The target was phosphoglucosamine mutase from Actinomycetes, possibly a single domain of it: MTVLPQELINVSVADKHAVAQAVSVKQAVADAEAELGERGRVLLRPSGTEQLVRVMVEATTLEAARGTAQRIADIVAKPLS

The starting binder was an antibody Fv: VH: QVQLQESGPGLVKPSETLSLTCTVSGFIDEDDDYHWVRQAPGKGLEWLGVIFTDGGGFYNTPFTSRLTISVDTSKNQFSLKLSSVTAADTAVYYCARSNDTYFDHWGQGTLVTVSS VL: EIVLTQSPDFQSVTPKEKVTITCRASQSVVNLLHWYQQKPDQSPKLLIKHASTLLSGIPSRFSGSGSGTDFTLTINSLEAEDAATYYCQQGRRTPWTFGQGTKLEIK

Structure prediction before any mutation:
């Protein structure tokens, strides 16, 4: 297999750019990267056309990718400062 | 106006690799995602996977060991390879585009028959 | 994996009648649920995006509603040309999934 397990969750938000810059979201990404280590990857990108944020996680197991993506998606979905 | 067109052999022998190409008229946008979807005769739609322009992608779970999707932005093409095919892989194969969470453009579909 | 279950699987309908097709998701897809029409030997055609937004060029007799796990596609006054198979699709999380389809036929 040439591709590590991945999960992508699309999250509807009020302001995709504000969410992408929020301290709580940045912290959640940093925490996830630390937990996943060098073999994991977290990418959070606003959609080009809609008020959506794409939460993308690559990890060594599908369970880790799914759990991490859901955790970040829950934080992204909350109203932020 | 974006158009998608599938091409490739319509007949593949069992145990061989099914190989298809989707040609995108115009250009491949970095923000668009490109997908393969198939439909066995008389059956519903089955999502196979997605490729991003950076080469990352996601495959549907049953296909992770047999499926490769790739993109060639210099040729405005993305491709599908499905190894070790059986009669169960006989289907119409569609390429499709999404920029959001829905498929806004579909190719015409190409029937691939797996038969001796 | 998010399973989408449509109801009914098949319906024979008289022109001018109201038709209702449901789609139930095994977990919330928020509003990231979309409806397609597929006629024989054709590619699917997007009718409704984000549960309720009708695409340009789609007749106003089509409408969609719902959020979360329960969604409905409605055809308010069925036309003969609406005989087709209808699919719901979610894009909330991978793998993206389709409902099993609802085939409409004209009596």
């Amino acid at each position: 297999m040439t591709v590590l397990p991945q999960e992508l969750i699309n999250v509807s938000v009020a302001d995709k750019h504000a969410v992408a810059q929020a301290v709580s979201v940045k912290q959640a990404v940093a925490d996830a990267e630390a937990e996943l280590g060098e073999r994991g990857r977290v990418l959070l990108r606003p959609s080009g056309t809609e008020q959506l944020v794409r939460v993308m996680v690559e990890a060594t197991t599908l369970e880790a990718a799914r759990g991490t993506a859901q955790r970040i998606a829950d934080i992204v979905a909350k109203p932020l400062s | 106006q974006v158009q998608l067109q599938e091409s490739g052999p319509g007949l593949v022998k069992p145990s061989e690799t099914l190989s298809l190409t989707c040609t995108v008229s115009g250009f491949i946008d970095e923000d668009d995602d490109y997908h393969w979807v198939r439909q066995a005769p008389g059956k519903g739609l089955e999502w196979l996977g997605v490729i991003f322009t950076d080469g990352g992608g996601f495959y549907n779970t049953p296909f992770t060991s047999r499926l490769t999707i790739s993109v060639d932005t210099s040729k405005n093409q993305f491709s599908l390879k499905l190894s070790s095919v059986t009669a169960a892989d006989t289907a119409v194969y569609y390429c499709a585009r999404s920029n959001d969470t829905y498929f806004d453009h579909w190719g015409q579909g190409t029937l691939v028959t797996v038969s001796s | 994996e998010i399973v989408l279950t449509q109801s009914p699987d098949f319906q024979s309908v008289t022109p001018k009648e109201k038709v209702t097709i449901t789609c139930r998701a095994s977990q919330s897809v928020v509003n990231l649920l979309h409806w397609y029409q597929q006629k024989p030997d054709q590619s699917p055609k997007l009718l409704i995006k984000h549960a309720s937004t009708l695409l340009s060029g789609i007749p106003s007799r089509f409408s969609g509603s719902g959020s979360g796990t329960d969604f409905t596609l409605t055809i308010n006054s069925l036309e003969a040309e609406d005989a087709a198979t209808y699919y719901c699709q979610q894009g909330r999380r991978t793998p993206w999934t389709f409902g099993q389809g609802t085939k409409l036929e004209i009596k």

Every structure and binding outcome described here was predicted by computer, and none came from an experiment. The prefixes H: and L: mark the binder's heavy and light chains, and residues without a prefix belong to the target. Numbering is sequential along each chain and follows no antibody scheme.

The site comprised a strand running from Q6 to S12, further strand residues including L52, R54 and M56, and a loop from S47 to E50. CDR-L3 formed backbone hydrogen bonds with L8 and N10, while H:F52 and H:F58 of CDR-H2 rested on L8 and M56. CDR-H3 faced the loop. Salt bridges joined H:D33 to R54, L:R93 to E7 and L:K49 to E50. Each mutant was made from, and compared with, the best design so far, called the incumbent.

Grafting H:F58Y onto the starting design left its predicted grip on the target about the same. In CDR-H2, the phenylalanine had lain across Q6, E7, L8 and M56, whereas tyrosine touched only Q6. The narrower contact did not show in the outcome, perhaps because the aromatic ring remained, and phenylalanine was kept.

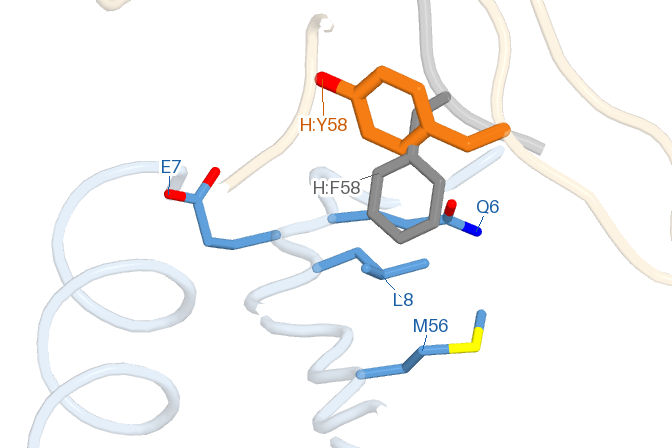
H:F58Y is shown near Q6, E7, L8 and M56, with the old side chain gray, the new one orange and target residues blue. In every panel, a dashed line is a polar contact in that particular model; the discussion ignores those that don't recur across predictions.

After H:N99Q, the computed affinity was essentially unchanged. The longer amide in CDR-H3 still leaned on T49, but a hydrogen bond to that residue gave way to a backbone hydrogen bond with S47, and H:Y59 reached M1. The exchange appeared even, and the incumbent stayed.

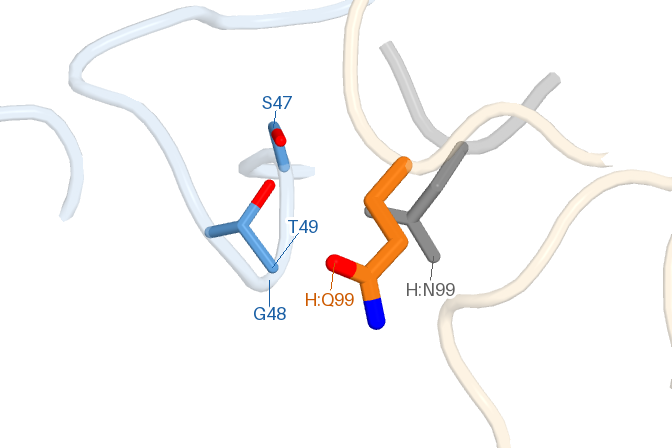
H:N99Q is shown beside target residues S47, G48 and T49.

After L:L32G, the binder was expected to bind more loosely. The CDR-L1 leucine had covered N10 and L52, and with glycine there the complex could not be placed reliably. Losing that cover, and perhaps loosening the loop, was the likely cost. Leucine was retained.

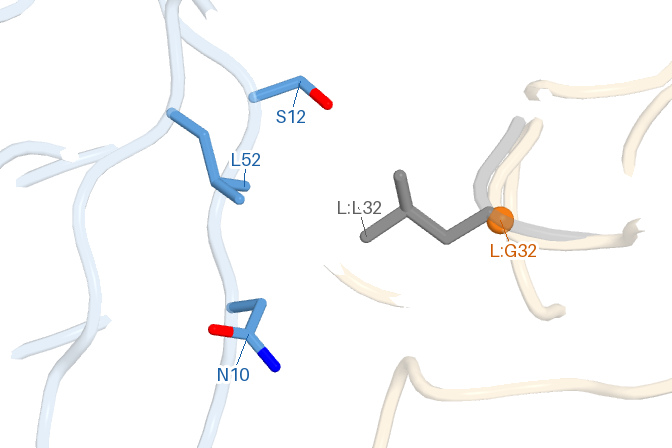
L:L32G is shown with target residues N10, S12 and L52.

In the H:G56L mutant, predicted recognition of the target was greatly improved. Glycine had made no lasting contact from this CDR-H2 position, but leucine settled against M56, and burying these nonpolar side chains together plausibly drove the gain. Elsewhere, H:F52 reached R54, H:Y59 made a backbone hydrogen bond with Q6, and H:N99 traded its T49 hydrogen bond for a backbone one with S47. L:K49 and L:H50 both lost contact with E50. This mutant became the incumbent.

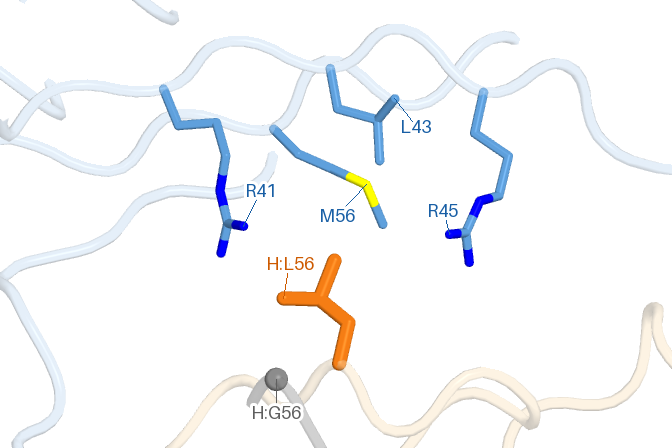
H:G56L is shown among target residues R41, L43, R45 and M56.

When H:F52L was tried, modelled binding dropped. The CDR-H2 ring had spanned L8, R54 and M56, whereas leucine only grazed R45, R54 and M56, and H:F58 lost touch with E7. A smaller hydrophobic group apparently could not fill the space of a broad, flat ring, and the substitution was discarded.

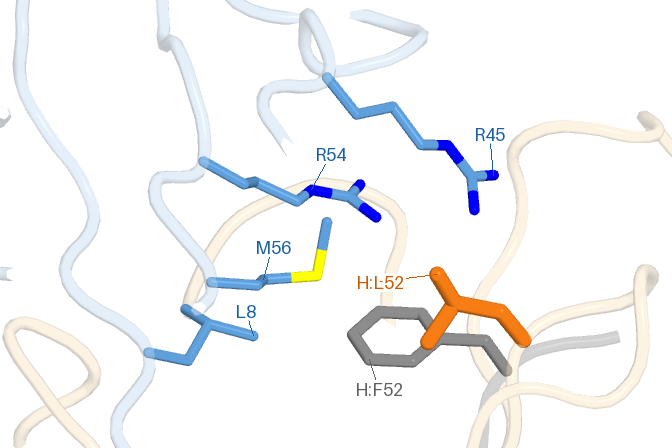
H:F52L is shown with target residues L8, R45, R54 and M56.

Introducing H:L56G+H:F103L+L:L32G gave much looser predicted binding, with no dependable structure for the complex. The glycines removed the leucines that had touched M56 and N10, and each had fared worse than leucine when compared alone. H:F103 in CDR-H3 had no regular target contact, so its share was unclear. The incumbent stood.

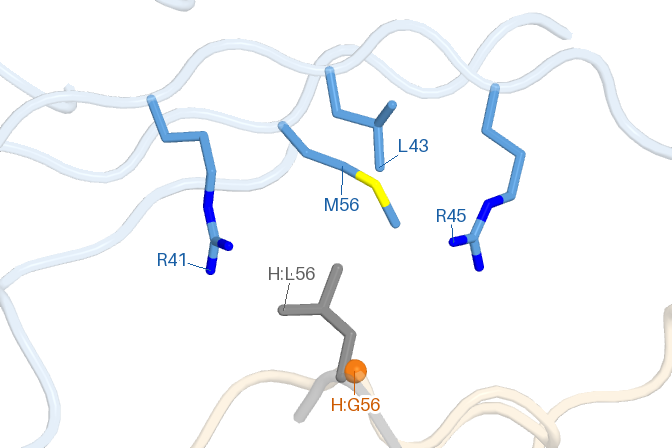
H:L56G is shown near R41, L43, R45 and M56, with the mutant laid onto the earlier design's pose.

Grafting H:I28L+H:D100S onto the incumbent improved its predicted grip. The CDR-H3 aspartate had held a negative charge close to E50. Serine kept the contact without the charge, and H:Y102 gained a hydrogen bond to E50. Relief of repulsion was the likeliest explanation, since CDR-H1 position 28 made no sustained contact before or after, but neither substitution was tested alone. Both were carried forward alongside H:G56L.

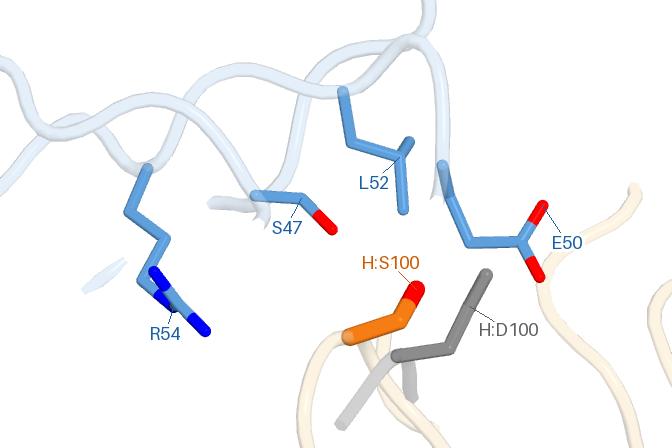
H:D100S is shown with target residues S47, E50, L52 and R54.

After H:S100K+H:Y102R+L:G91Y, the computed affinity was lower. In CDR-H3, lysine lay against T49 instead of E50, and arginine lost the tyrosine's hydrogen bond to E50, so neither positive charge formed a salt bridge. L:Y91 in CDR-L3 kept the backbone bond with N10 and, like L:H50, gained a hydrogen bond to E50. However, H:F52 came away from L8 and M56, and H:N99 from S47. Those losses may have outweighed the gains, and the set was dropped.

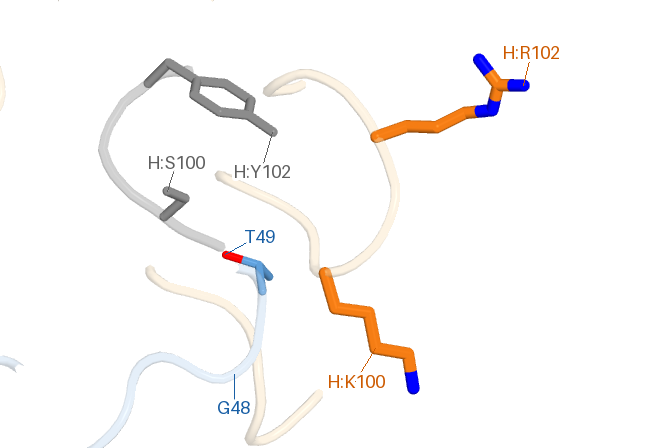
H:S100K+H:Y102R is shown near G48 and T49, with the old binder laid onto the new pose.

After H:D54W, the binder was expected to bind much as before. This CDR-H2 aspartate had formed a salt bridge with R45. Tryptophan instead lay against L43 and R45, while H:L56 lost its contact with M56. The new packing seemed only to repay what was given up, so aspartate stayed.

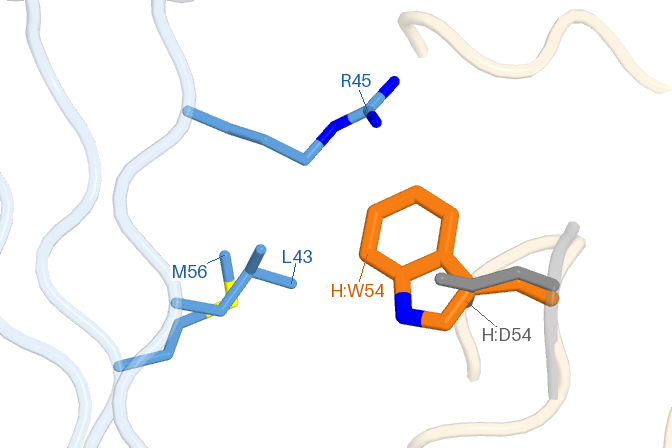
H:D54W is shown beside target residues L43, R45 and M56.

In the L:R92H mutant, predicted recognition was about equal to the incumbent's. Histidine gave up the arginine's contact with I9 but preserved the hydrogen bonding to the backbone of N10. This suggested that the CDR-L3 position worked mainly through its main chain. The substitution was not adopted.

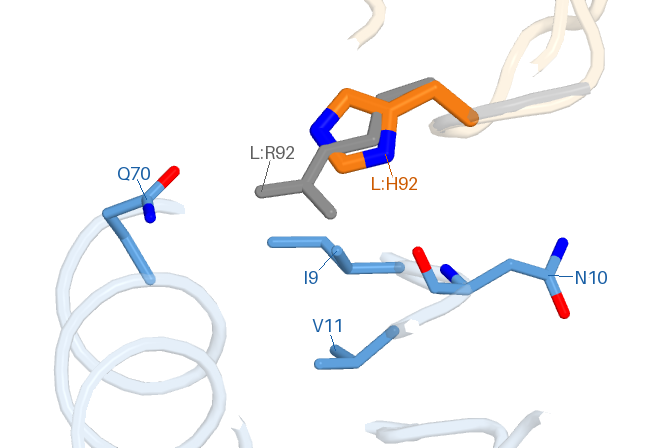
L:R92H is shown with target residues I9, N10, V11 and Q70.

When H:G57R+H:F58D+L:R93P was tried, modelled binding fell sharply, and no trustworthy arrangement of the complex emerged. In the incumbent, H:G57 had a backbone bond with Q6, H:F58 covered the patch around L8 and M56, and L:R93 paired with E7, touched I9 and hydrogen-bonded to Q70. A carboxylate on a nonpolar patch, a lost salt bridge or a proline distorting CDR-L3 could each have hurt. Their effects could not be separated, and all were rejected.

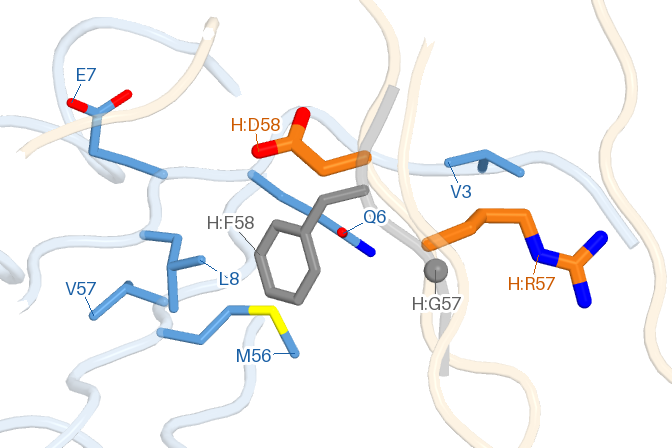
H:G57R+H:F58D is shown with target residues including Q6, E7, L8 and M56.

Introducing H:F52Y+L:R92T+L:R93G gave far looser predicted binding, and the binder's placement became uncertain. The mutant added a hydroxyl to the ring that had sat against L8, R54 and M56, and removed both arginines lying on I9, including the partner of E7 and Q70. Replacement of L:R93 was shared with the previous mutant, which made it a suspect without isolating it. The incumbent remained.

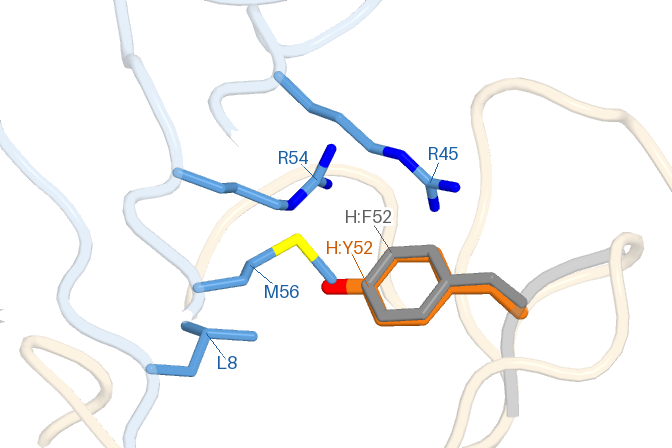
H:F52Y is shown among target residues L8, R45, R54 and M56.

Grafting L:R92V onto the incumbent left its computed grip largely unchanged. Valine lost the I9 contact and part of the hydrogen bonding to N10, but the backbone-to-backbone bond survived. H:S100 and L:H50 gained hydrogen bonds to E50, while H:N99 let go of S47 and L:L32 of N10. The main chain again seemed to matter most here, and arginine was kept.

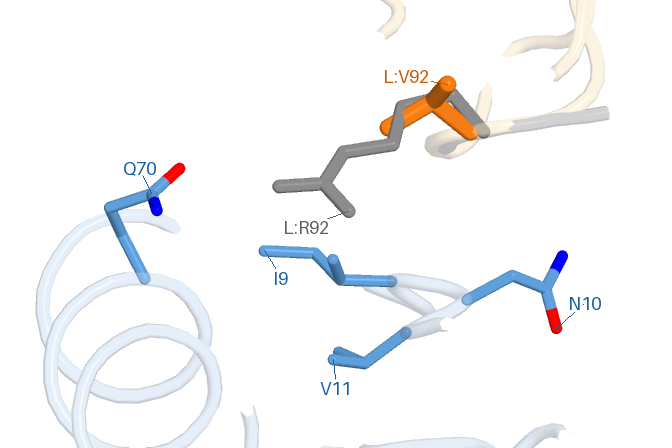
L:R92V is shown beside target residues I9, N10, V11 and Q70.

After H:F58Y, now on the updated incumbent, the predicted affinity was about the same. This time tyrosine reproduced the phenylalanine's contacts with Q6, E7, L8 and M56. Either ring apparently served, with no evident benefit from the hydroxyl, so nothing was carried forward.

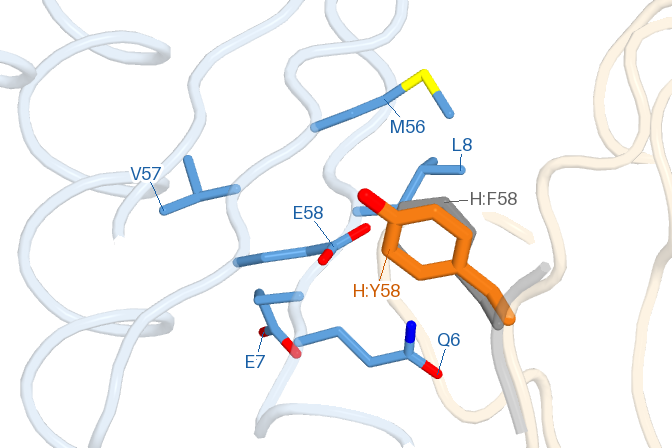
H:F58Y is shown with target residues Q6, E7, L8, M56, V57 and E58.

After H:D32Y+H:Y102M+L:H50Y, the binder was expected to bind more tightly. In CDR-H1, tyrosine reached T49 where aspartate had made no stable contact. Methionine gave up the H:Y102 hydrogen bond to E50, but L:Y50 in CDR-L2 supplied one where histidine had by then merely rested against E50. H:N99 moved from S47 to touch and hydrogen-bond with E50, H:S100 left E50 and gained a backbone bond with N10, and H:F52 lost L8. A better fit around T49 and E50 may have explained the gain, though no single substitution could be credited. All three entered the incumbent.

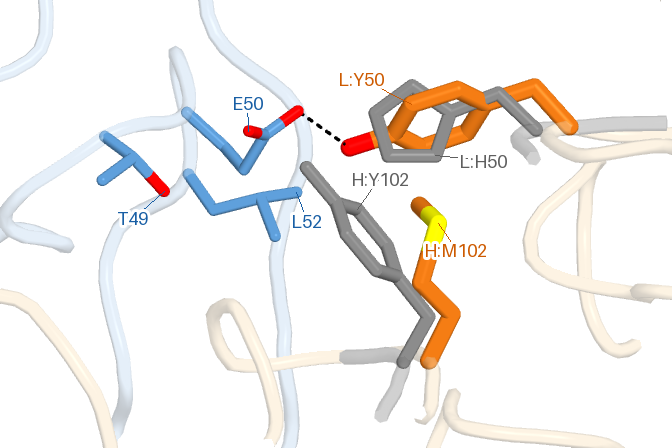
L:H50Y+H:Y102M is shown near target residues T49, E50 and L52.

In the H:G57N mutant, modelled recognition roughly matched the incumbent's. The backbone hydrogen bond from this CDR-H2 position to Q6 persisted, and asparagine added no contact. Such a bond needs no particular side chain, which probably explained the tolerance. Glycine stayed.

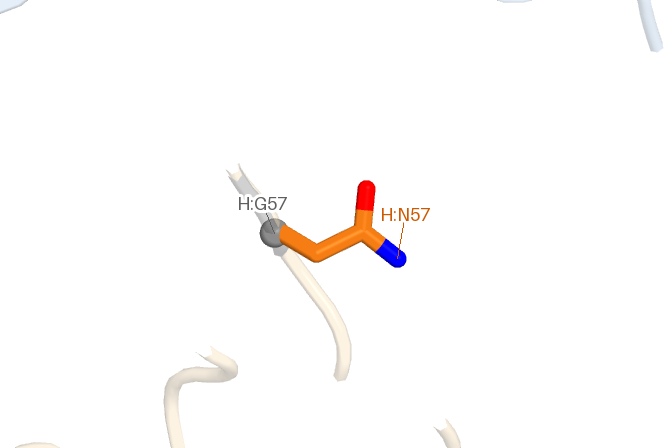
H:G57N is shown with no target residue close enough to be drawn.

When H:Y32H was tried, predicted binding held about steady. Histidine only brushed T49, where tyrosine had sat against it, suggesting that close packing at this CDR-H1 position was not essential. Tyrosine was retained.

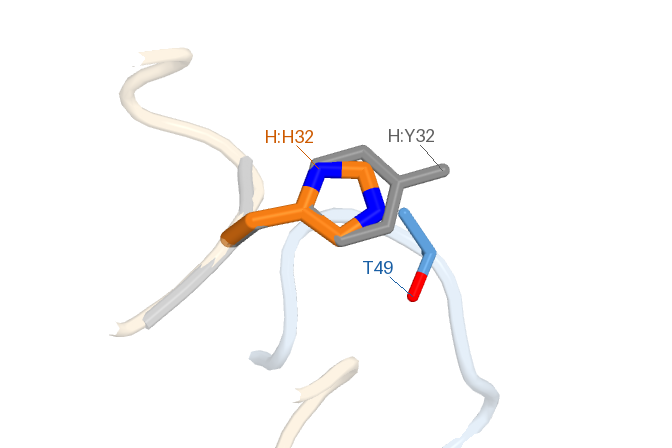
H:Y32H is shown beside target residue T49.

Introducing H:S100A+L:R92H left computed binding about where it was. Alanine lost the serine's hydrogen bonds to S47 and R54, but rested against R54 and kept the backbone bond with N10. Histidine again gave up I9 while holding the backbone of N10. The serine hydroxyl thus appeared dispensable, consistent with the earlier gain having come from removing a charge. The incumbent was unchanged.

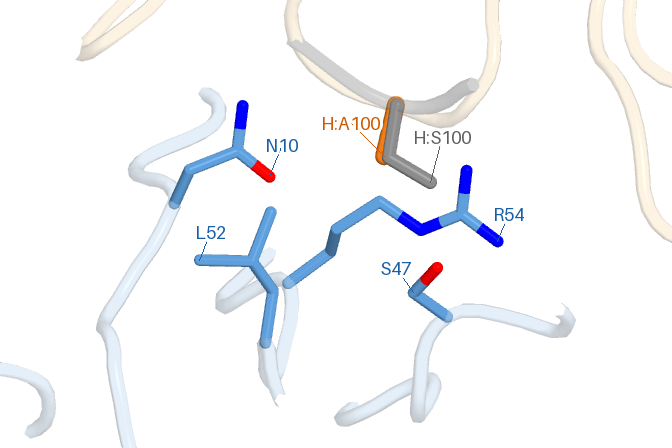
H:S100A is shown with target residues N10, S47, L52 and R54.

The best design overall carried H:I28L+H:D32Y+H:G56L+H:D100S+H:Y102M+L:H50Y. It was predicted to bind far better than the start, and its interface was modelled with confidence.

Its sequence was: VH: QVQLQESGPGLVKPSETLSLTCTVSGFLDEDYDYHWVRQAPGKGLEWLGVIFTDGLGFYNTPFTSRLTISVDTSKNQFSLKLSSVTAADTAVYYCARSNSTMFDHWGQGTLVTVSS VL: EIVLTQSPDFQSVTPKEKVTITCRASQSVVNLLHWYQQKPDQSPKLLIKYASTLLSGIPSRFSGSGSGTDFTLTINSLEAEDAATYYCQQGRRTPWTFGQGTKLEIK

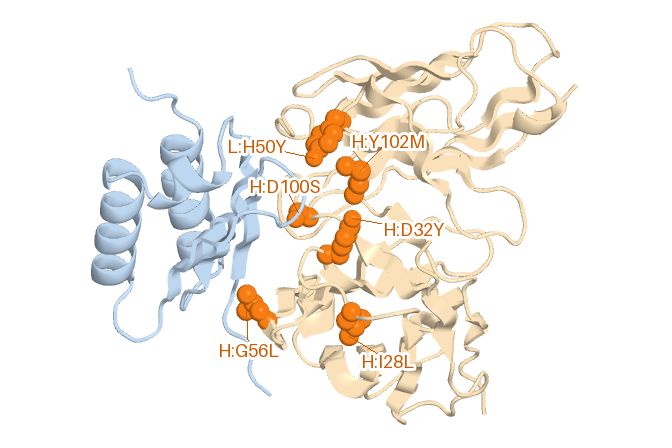
The whole final complex is shown with the target pale blue, the binder pale orange and the side chains that differ from the start as orange spheres.

The predictions favored a binder that covered the nonpolar patch around L8 and M56 with CDR-H2. Leucine at H:56 was the clearest single gain, phenylalanine outperformed leucine at H:52, and H:58 accepted phenylalanine or tyrosine. They also favored leucine over glycine at L:32, against N10 and L52. Backbone hydrogen bonds from CDR-L3 and CDR-H2 held the strand from Q6 to N10, leaving some freedom of side chain at L:92 and H:57. Around these contacts, the best design kept H:D33 opposite R54, L:R93 opposite E7 and H:D54 opposite R45, although tryptophan did about as well at H:54.

Near the loop bearing E50, the predictions favored a small, uncharged residue at H:100, either serine or alanine, and neutral hydrogen-bond donors such as L:Y50, though this evidence came from combined substitutions. They argued against glycine at H:56 or L:32 and against trading the ring at H:52 for leucine. Less certainly, because other positions changed at the same time, they disfavored an acid at H:58 or H:100, long basic side chains at H:100 and H:102, and the loss of arginine at L:93.